The target is a small KTSC domain-containing protein. Its site combined loop residues (Ser9, Asn10, Leu28, Asp29, Ser50, Ser51, Lys61), an aromatic strand surface (Phe27, Tyr33, Tyr35, Tyr66) and a polar helix bearing Ser54 and Asn57.

Target sequence: MQRLPVSSSNIASIGYDAQSETLEVEFLDGSVYQYFNVPSGTYEGLMAASSHGSYLNSHVKGTYQYQKL

Starting antibody Fv: VH: EVKLLESGPGLVQPSQTLSLTCTVSGFSVTDYRMSWVRQPPGKGLEWIAAISSSGKTDYNSALKSRLSINRDTSKSQVFLKMNSLQTEDTAIYFCTRIENFEMSWYWGPGTMVTVSS VL: DIQMTQSPPSLSASLGDKVTITCQASQDIHIDLAWYQQKPGKAPRQLIRYASELMLGTPSRFSGSGSGRDFSFSISNVASEDIASYYCLQFDKLFTFGAGTKLEIK

Co-folded model of the target and the binder:
């Protein structure tokens, strides 16, 4: 999955696949996580957020199943 | 077993350059974000620098002009260089490892640096 | 740059008390706040992340709350092992520690 770099103190890049509804997040420590069944509106909210890390924690983490790659 | 161990000169004079080394074992410095935090005696904690797994560096803005963070992955080491030392730079300097998903910090025991003429 | 104002700078409690420490950020940091415990001569230990989430191994008598700019940390049923200094850390824009709170048991 292609990811876009973001300006964040925590996250390095974010990618989204609308067909599979899969959100992919790379962190500054190099770890990568995939979140499943994520609506495109949530991805758009994440990309527009003033804090990507806070949005991820509040609206994604704990709401969607995930795996570490 | 994960270990972080700071080493440095102990005593340095004002205007000199500080060079600190963090030697790690039990993990690769490219698999984590590494950082430095200092604590003046009897005072609070101050974050000063970080280096990402990809090598991106970030610095405390008040200190940025005097700081450099680097690493040598083959030696399992992270370095901090601070120019133009002043007495206010006297502190314990901690090496830290950051796991970003959990926002989990692992700390070395720290090394004391005294800046005095 | 984000400044953190931590209060109080020190406090004294009896065993079994509930104590509360606050941190105020100079701007919205959402929930990007951690709490640390530091015993004399030791490196800090992380107790709480994302304002309210206990780290593995943190006793349940520790709690955190808040969002935006105003955050609280509480210890219920204070024990002698809680003698330490406590720091908040914002991680929304780089990193800023609060000035710390020294907890003493009387």

Heavy- and light-chain residues carry the prefixes H: and L: and are numbered sequentially along each chain; unprefixed residues belong to the target. All structures and outcomes here were computed, and none was measured in an assay. Each mutant was built on, and compared with, the best design so far, called the reference.

## Mutant 1: L:F91Y

L:Phe91, in CDR-L3, only grazed Ser9. With L:F91Y, predicted affinity held steady, and the reference was kept. The tyrosine's backbone hydrogen-bonded to Ser9, and the H:Phe101 backbone to Lys61, but neither bond brought a net advantage.

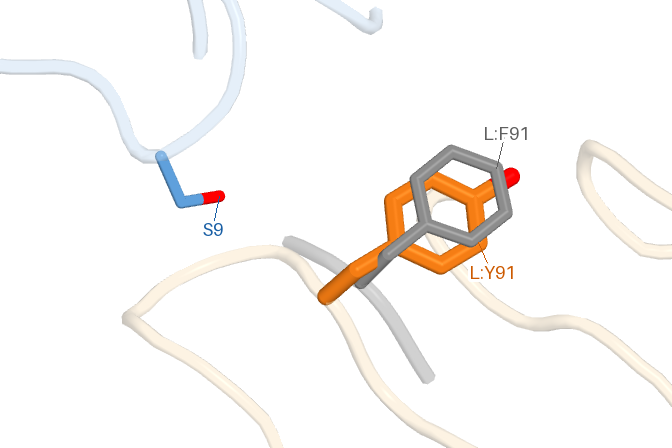
L:F91Y beside target Ser9, with the old side chain gray, the new one orange and the target blue. Only one of the repeated predictions is pictured each time, with dashes for its possible hydrogen bonds; the text counts only contacts that most of the models share.

## Mutant 2: H:S53D/L:L94V

H:Ser53, in CDR-H2, hydrogen-bonded to the backbone of Leu28 and Gly30 and lay against Asp29, while the L:Leu94 backbone bonded to Ser9. The double mutant was predicted to be the weaker binder. No reliable pose emerged. A carboxylate beside Asp29 may have been repelled, although the valine could also have contributed.

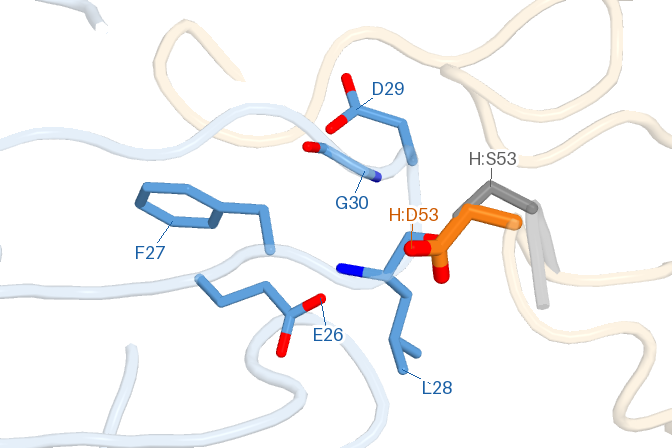
H:S53D with the target segment from Glu26 to Gly30.

## Mutant 3: H:F101L/L:L94Q

H:Phe101, in CDR-H3, rested on Phe27, Tyr33 and Tyr66, and L:Leu94 made its backbone bond to Ser9. This mutant was expected to bind less tightly than the reference. Its placement was uncertain. Leucine is hydrophobic but lacks a flat face to set against those rings, a plausible cost that could not be separated from the glutamine's effect.

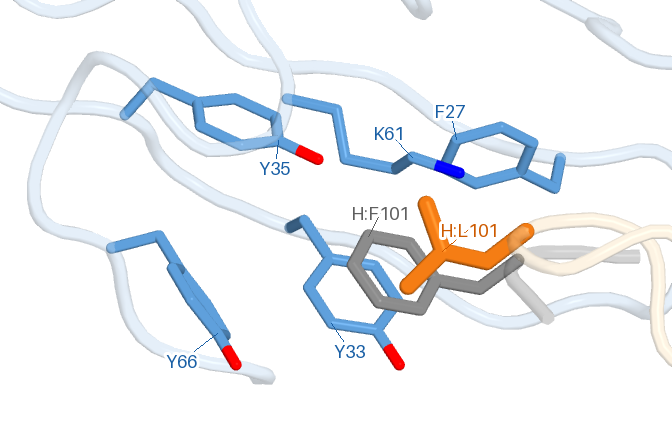
H:F101L among target Phe27, Tyr33, Tyr35, Lys61 and Tyr66.

## Mutant 4: H:R33Q

H:Arg33, in CDR-H1, hydrogen-bonded to the Ser9 backbone and touched Leu28 and Asp29. Predicted affinity improved with H:R33Q, which became the reference. Glutamine kept only the Leu28 contact, and H:Asn100 lost its packing against Asn10. These losses did not explain the gain; perhaps the shorter, neutral side chain was easier to accommodate.

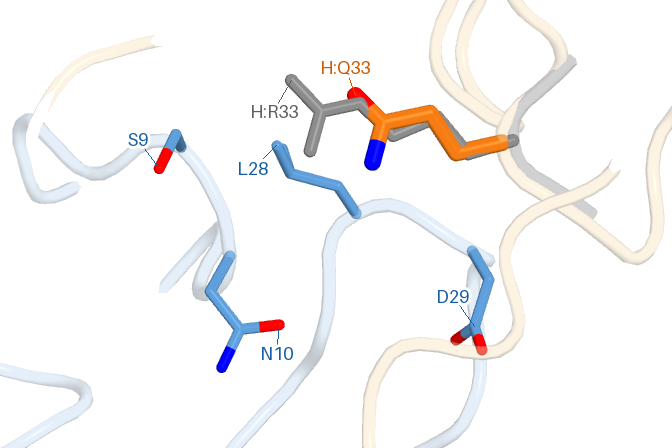
H:R33Q near target Ser9, Asn10, Leu28 and Asp29.

## Mutant 5: H:F101W/L:D32Y

In the new reference, H:Phe101 touched Lys61 as well as the three rings, and bonded to it through the backbone. L:Asp32, in CDR-L1, hydrogen-bonded to Ser51 and Ser54. With both replaced, predicted affinity fell sharply. The complex could not be modelled with confidence. Either larger ring may have crowded the interface, and tyrosine removed a carboxylate well suited to serine hydroxyls.

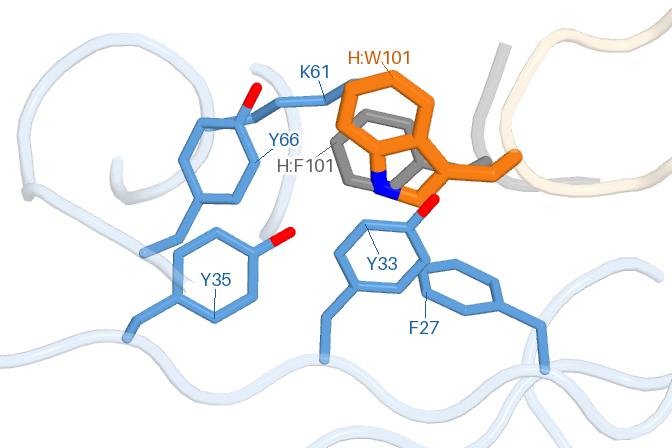
H:F101W with target Phe27, Tyr33, Tyr35, Lys61 and Tyr66.

## Mutant 6: H:N100R

H:Asn100, in CDR-H3, hydrogen-bonded to Asn10 and Asp29 and packed against Phe27. The H:N100R mutant was probably the weaker binder in the model. It had no dependable pose. Although a positive charge might seem to suit Asp29, arginine was likely too long to reproduce the amide's close network of bonds.

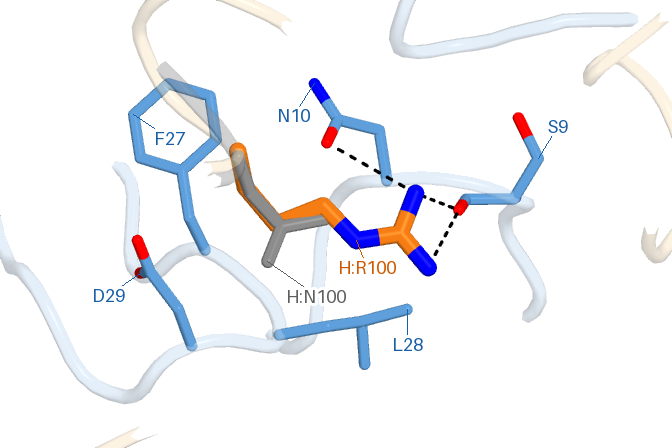
H:N100R near target Ser9, Asn10, Phe27, Leu28 and Asp29.

## Mutant 7: H:F101Y/L:F91Y

H:Phe101 occupied the aromatic patch, while L:Phe91 lay at the fringe of Ser9. Adding a hydroxyl to each was predicted to loosen binding. H:Tyr101 gained a hydrogen bond to Tyr35 but lost contact with Tyr66, and the L:Tyr91 backbone bonded to Ser9. Since L:F91Y alone had been neutral on the starting design, H:F101Y was the likelier cause: the new bond may not have repaid the lost ring packing.

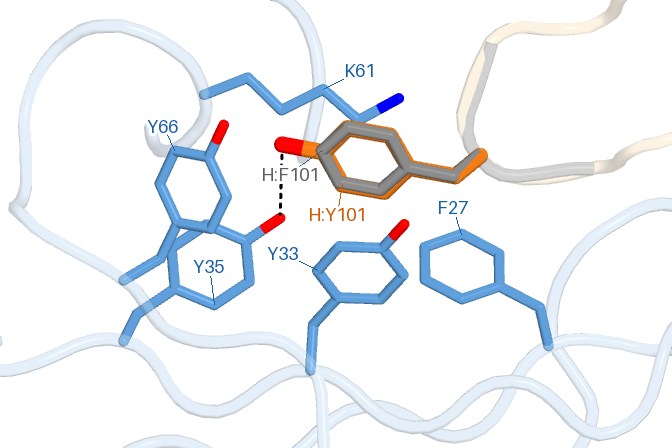
H:F101Y beside target Phe27, Tyr33, Tyr35, Lys61 and Tyr66.

## Mutant 8: H:N100F/H:F101M

H:Asn100 bridged Asn10 and Asp29, and its neighbour H:Phe101 covered the target's rings. Replacing both brought a steep decline in predicted affinity. No trustworthy pose was found. The pair presumably failed to match either surface, offering a nonpolar ring to hydrogen-bonding partners and a flexible chain to the aromatic patch.

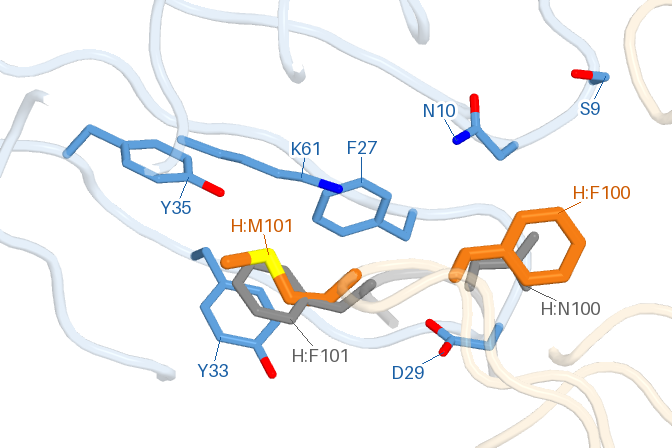
H:N100F/H:F101M with target Ser9, Asn10, Phe27, Asp29, Tyr33, Tyr35 and Lys61.

## Mutant 9: H:S53N/H:F101S

H:Ser53 bonded to the Leu28 and Gly30 backbone, and H:Phe101 reached across to Tyr66. With these replacements, modelled affinity fell. H:Asn53 kept the backbone-to-backbone bond with Leu28 but lost serine's side-chain bonds. H:Ser101 still touched Phe27 and Tyr33, but not Tyr66. New backbone bonds to Asp29, from H:Ser101 and H:Tyr32, apparently could not offset these losses and that of a bond between L:Tyr50 and Asn10.

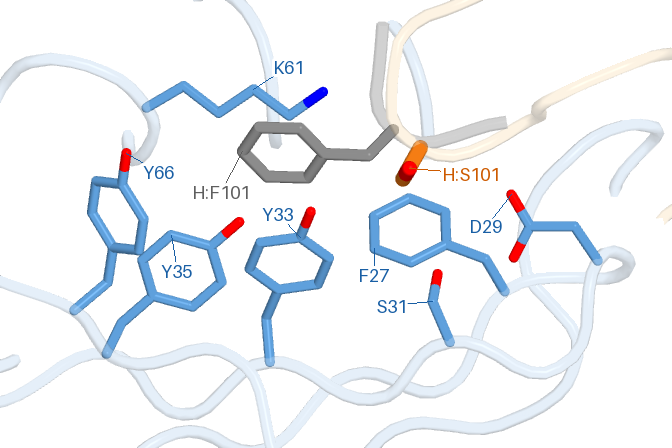
H:F101S with target Phe27, Asp29, Tyr33, Lys61 and Tyr66 among the residues drawn.

## Mutant 10: H:I98F/H:N100T

H:Ile98 only brushed Asp29, whereas H:Asn100 bonded to both Asp29 and Asn10. The mutant was predicted to be a much weaker binder. Its pose remained unresolved. Threonine may have been too short to span the asparagine's partners, or the added ring may have disturbed CDR-H3.

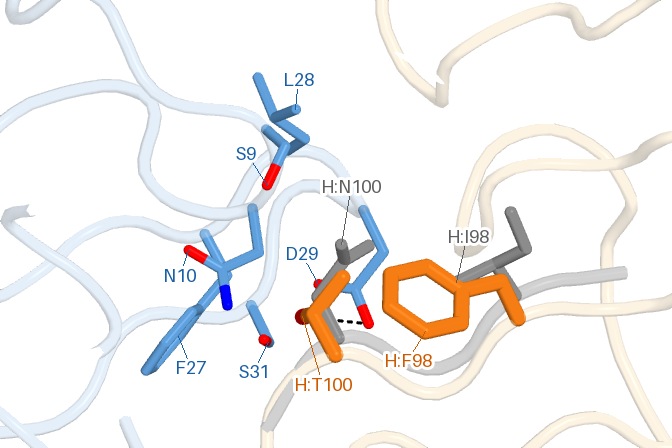
H:I98F/H:N100T near target Ser9, Asn10, Phe27, Leu28, Asp29 and Ser31.

## Mutant 11: H:F101I/L:Y50F

H:Phe101 lay on the aromatic patch, and L:Tyr50, in CDR-L2, hydrogen-bonded to Asn10 and packed against Asn57. This mutant was expected to bind far less tightly than the reference. The model gave no convincing arrangement. Loss of the ring at one position, the hydroxyl at the other, or both could have been responsible.

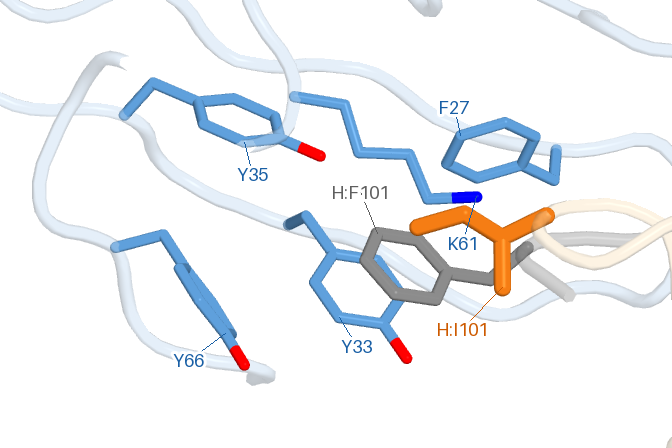
H:F101I facing target Phe27, Tyr33, Tyr35, Lys61 and Tyr66.

## Mutant 12: H:N100D/H:F101Y

The H:Asn100 amide sat between Asn10 and Asp29, next to the ring packing of H:Phe101. Predicted affinity declined with this conservative pair. H:Asp100 lost the Asn10 hydrogen bond and put a negative charge near Asp29, while H:Tyr101 again missed Tyr66. Preserving approximate shape seemed insufficient when charge and polarity changed.

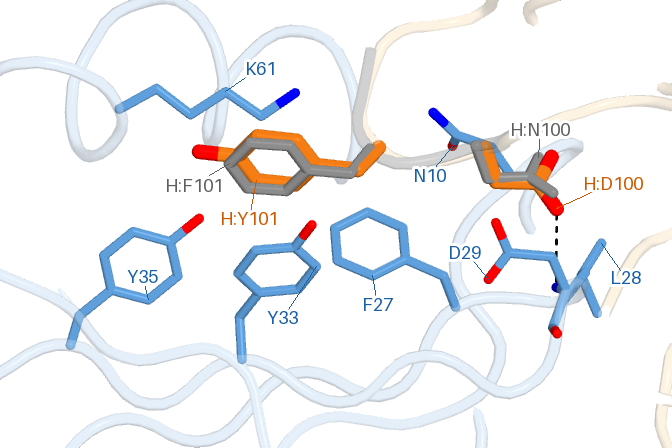
H:N100D/H:F101Y with target Asn10, Phe27, Leu28, Asp29, Tyr33, Tyr35 and Lys61.

## Mutant 13: H:Y32G

H:Tyr32, in CDR-H1, made only glancing contact with Asp29. With H:Y32G, predicted affinity rose, and the mutant became the reference. Glycine formed a backbone-to-backbone hydrogen bond with Asp29, and H:Gln33 now packed on that residue, although H:Ser53 lost its side-chain bonds. Removing the ring may have let the loop settle closer to the target.

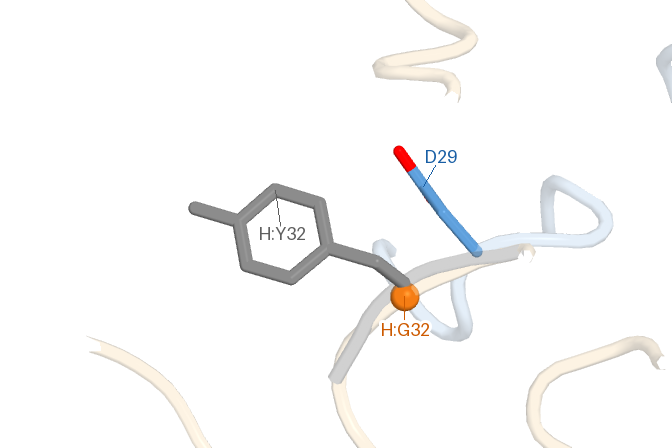
H:Y32G beside target Asp29.

## Mutant 14: H:S53G

H:Ser53 now packed on Asp29 and shared a backbone bond with Leu28. The H:S53G mutant was computed to be the weaker binder. The backbone bond survived but the packing vanished, and the bond to Ser9 passed from L:Leu94 to L:Phe91. Serine's small side chain probably supplied useful contact or steadied the loop.

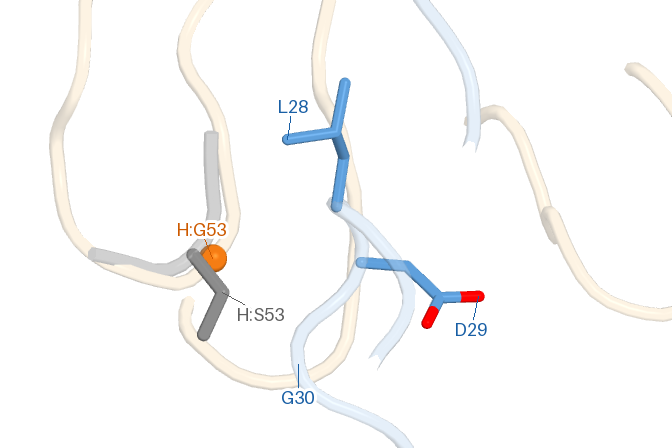
H:S53G with target Leu28, Asp29 and Gly30.

## Mutant 15: L:F91Y/L:D92L

L:Phe91 scarcely touched Ser9. L:Asp92, hydrogen-bonded to Ser51 in the starting design, now only skimmed Ser9 and Ser51. The mutant was predicted to bind more tightly and became the reference. L:Leu92 packed against Ser51, L:Tyr91 stayed peripheral, and L:His30 lost its packing on Ser50. Exchanging an underused charge for nonpolar contact was a plausible benefit, but L:D92L was never tested alone.

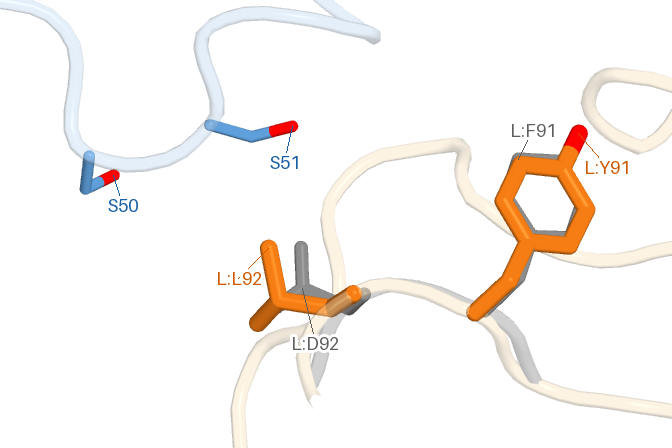
L:F91Y/L:D92L near target Ser50 and Ser51.

## What the predictions favored

The best design carried H:Y32G/H:R33Q/L:F91Y/L:D92L. It was predicted to bind far better than the starting antibody, with moderate confidence in its modelled interface.

Final sequence: VH: EVKLLESGPGLVQPSQTLSLTCTVSGFSVTDGQMSWVRQPPGKGLEWIAAISSSGKTDYNSALKSRLSINRDTSKSQVFLKMNSLQTEDTAIYFCTRIENFEMSWYWGPGTMVTVSS VL: DIQMTQSPPSLSASLGDKVTITCQASQDIHIDLAWYQQKPGKAPRQLIRYASELMLGTPSRFSGSGSGRDFSFSISNVASEDIASYYCLQYLKLFTFGAGTKLEIK

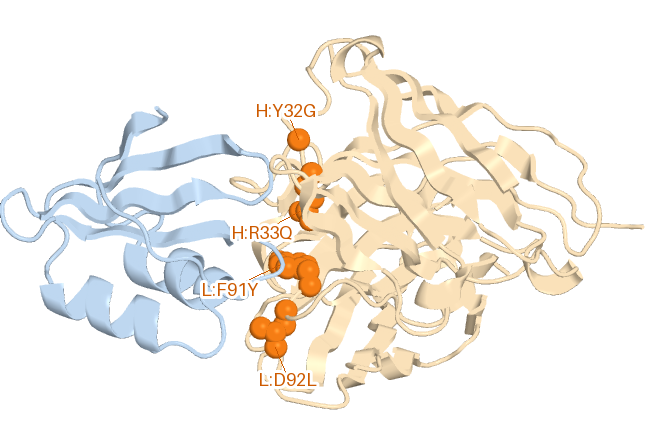
The final complex, with the target pale blue, the binder pale orange and side chains that differ from the start shown as orange spheres.

The predictions favored a CDR-H3 with a neutral amide at H:100, bridging Asn10 and Asp29, and a plain phenyl ring at H:101, covering Phe27, Tyr33 and Tyr66. Every mutant altering either fared worse, though all H:101 replacements came with a second change. Along Leu28 and Asp29, the model preferred less bulk in CDR-H1, with glycine at H:32 and glutamine at H:33, while retaining serine at H:53.

The light chain met the polar surface with hydrogen bonds from L:His30, L:Asp32, L:Tyr50 and L:Glu53, and from the backbones of L:Ile31 and L:Leu94, none tested in isolation. Leucine at L:92, together with tyrosine at L:91, was favored at the edge near Ser51. The changes to avoid, by these predictions, were added negative charge beside Asp29, disruption of the H:Asn100 network, and trading the packing on Tyr66 for extra hydrogen bonds.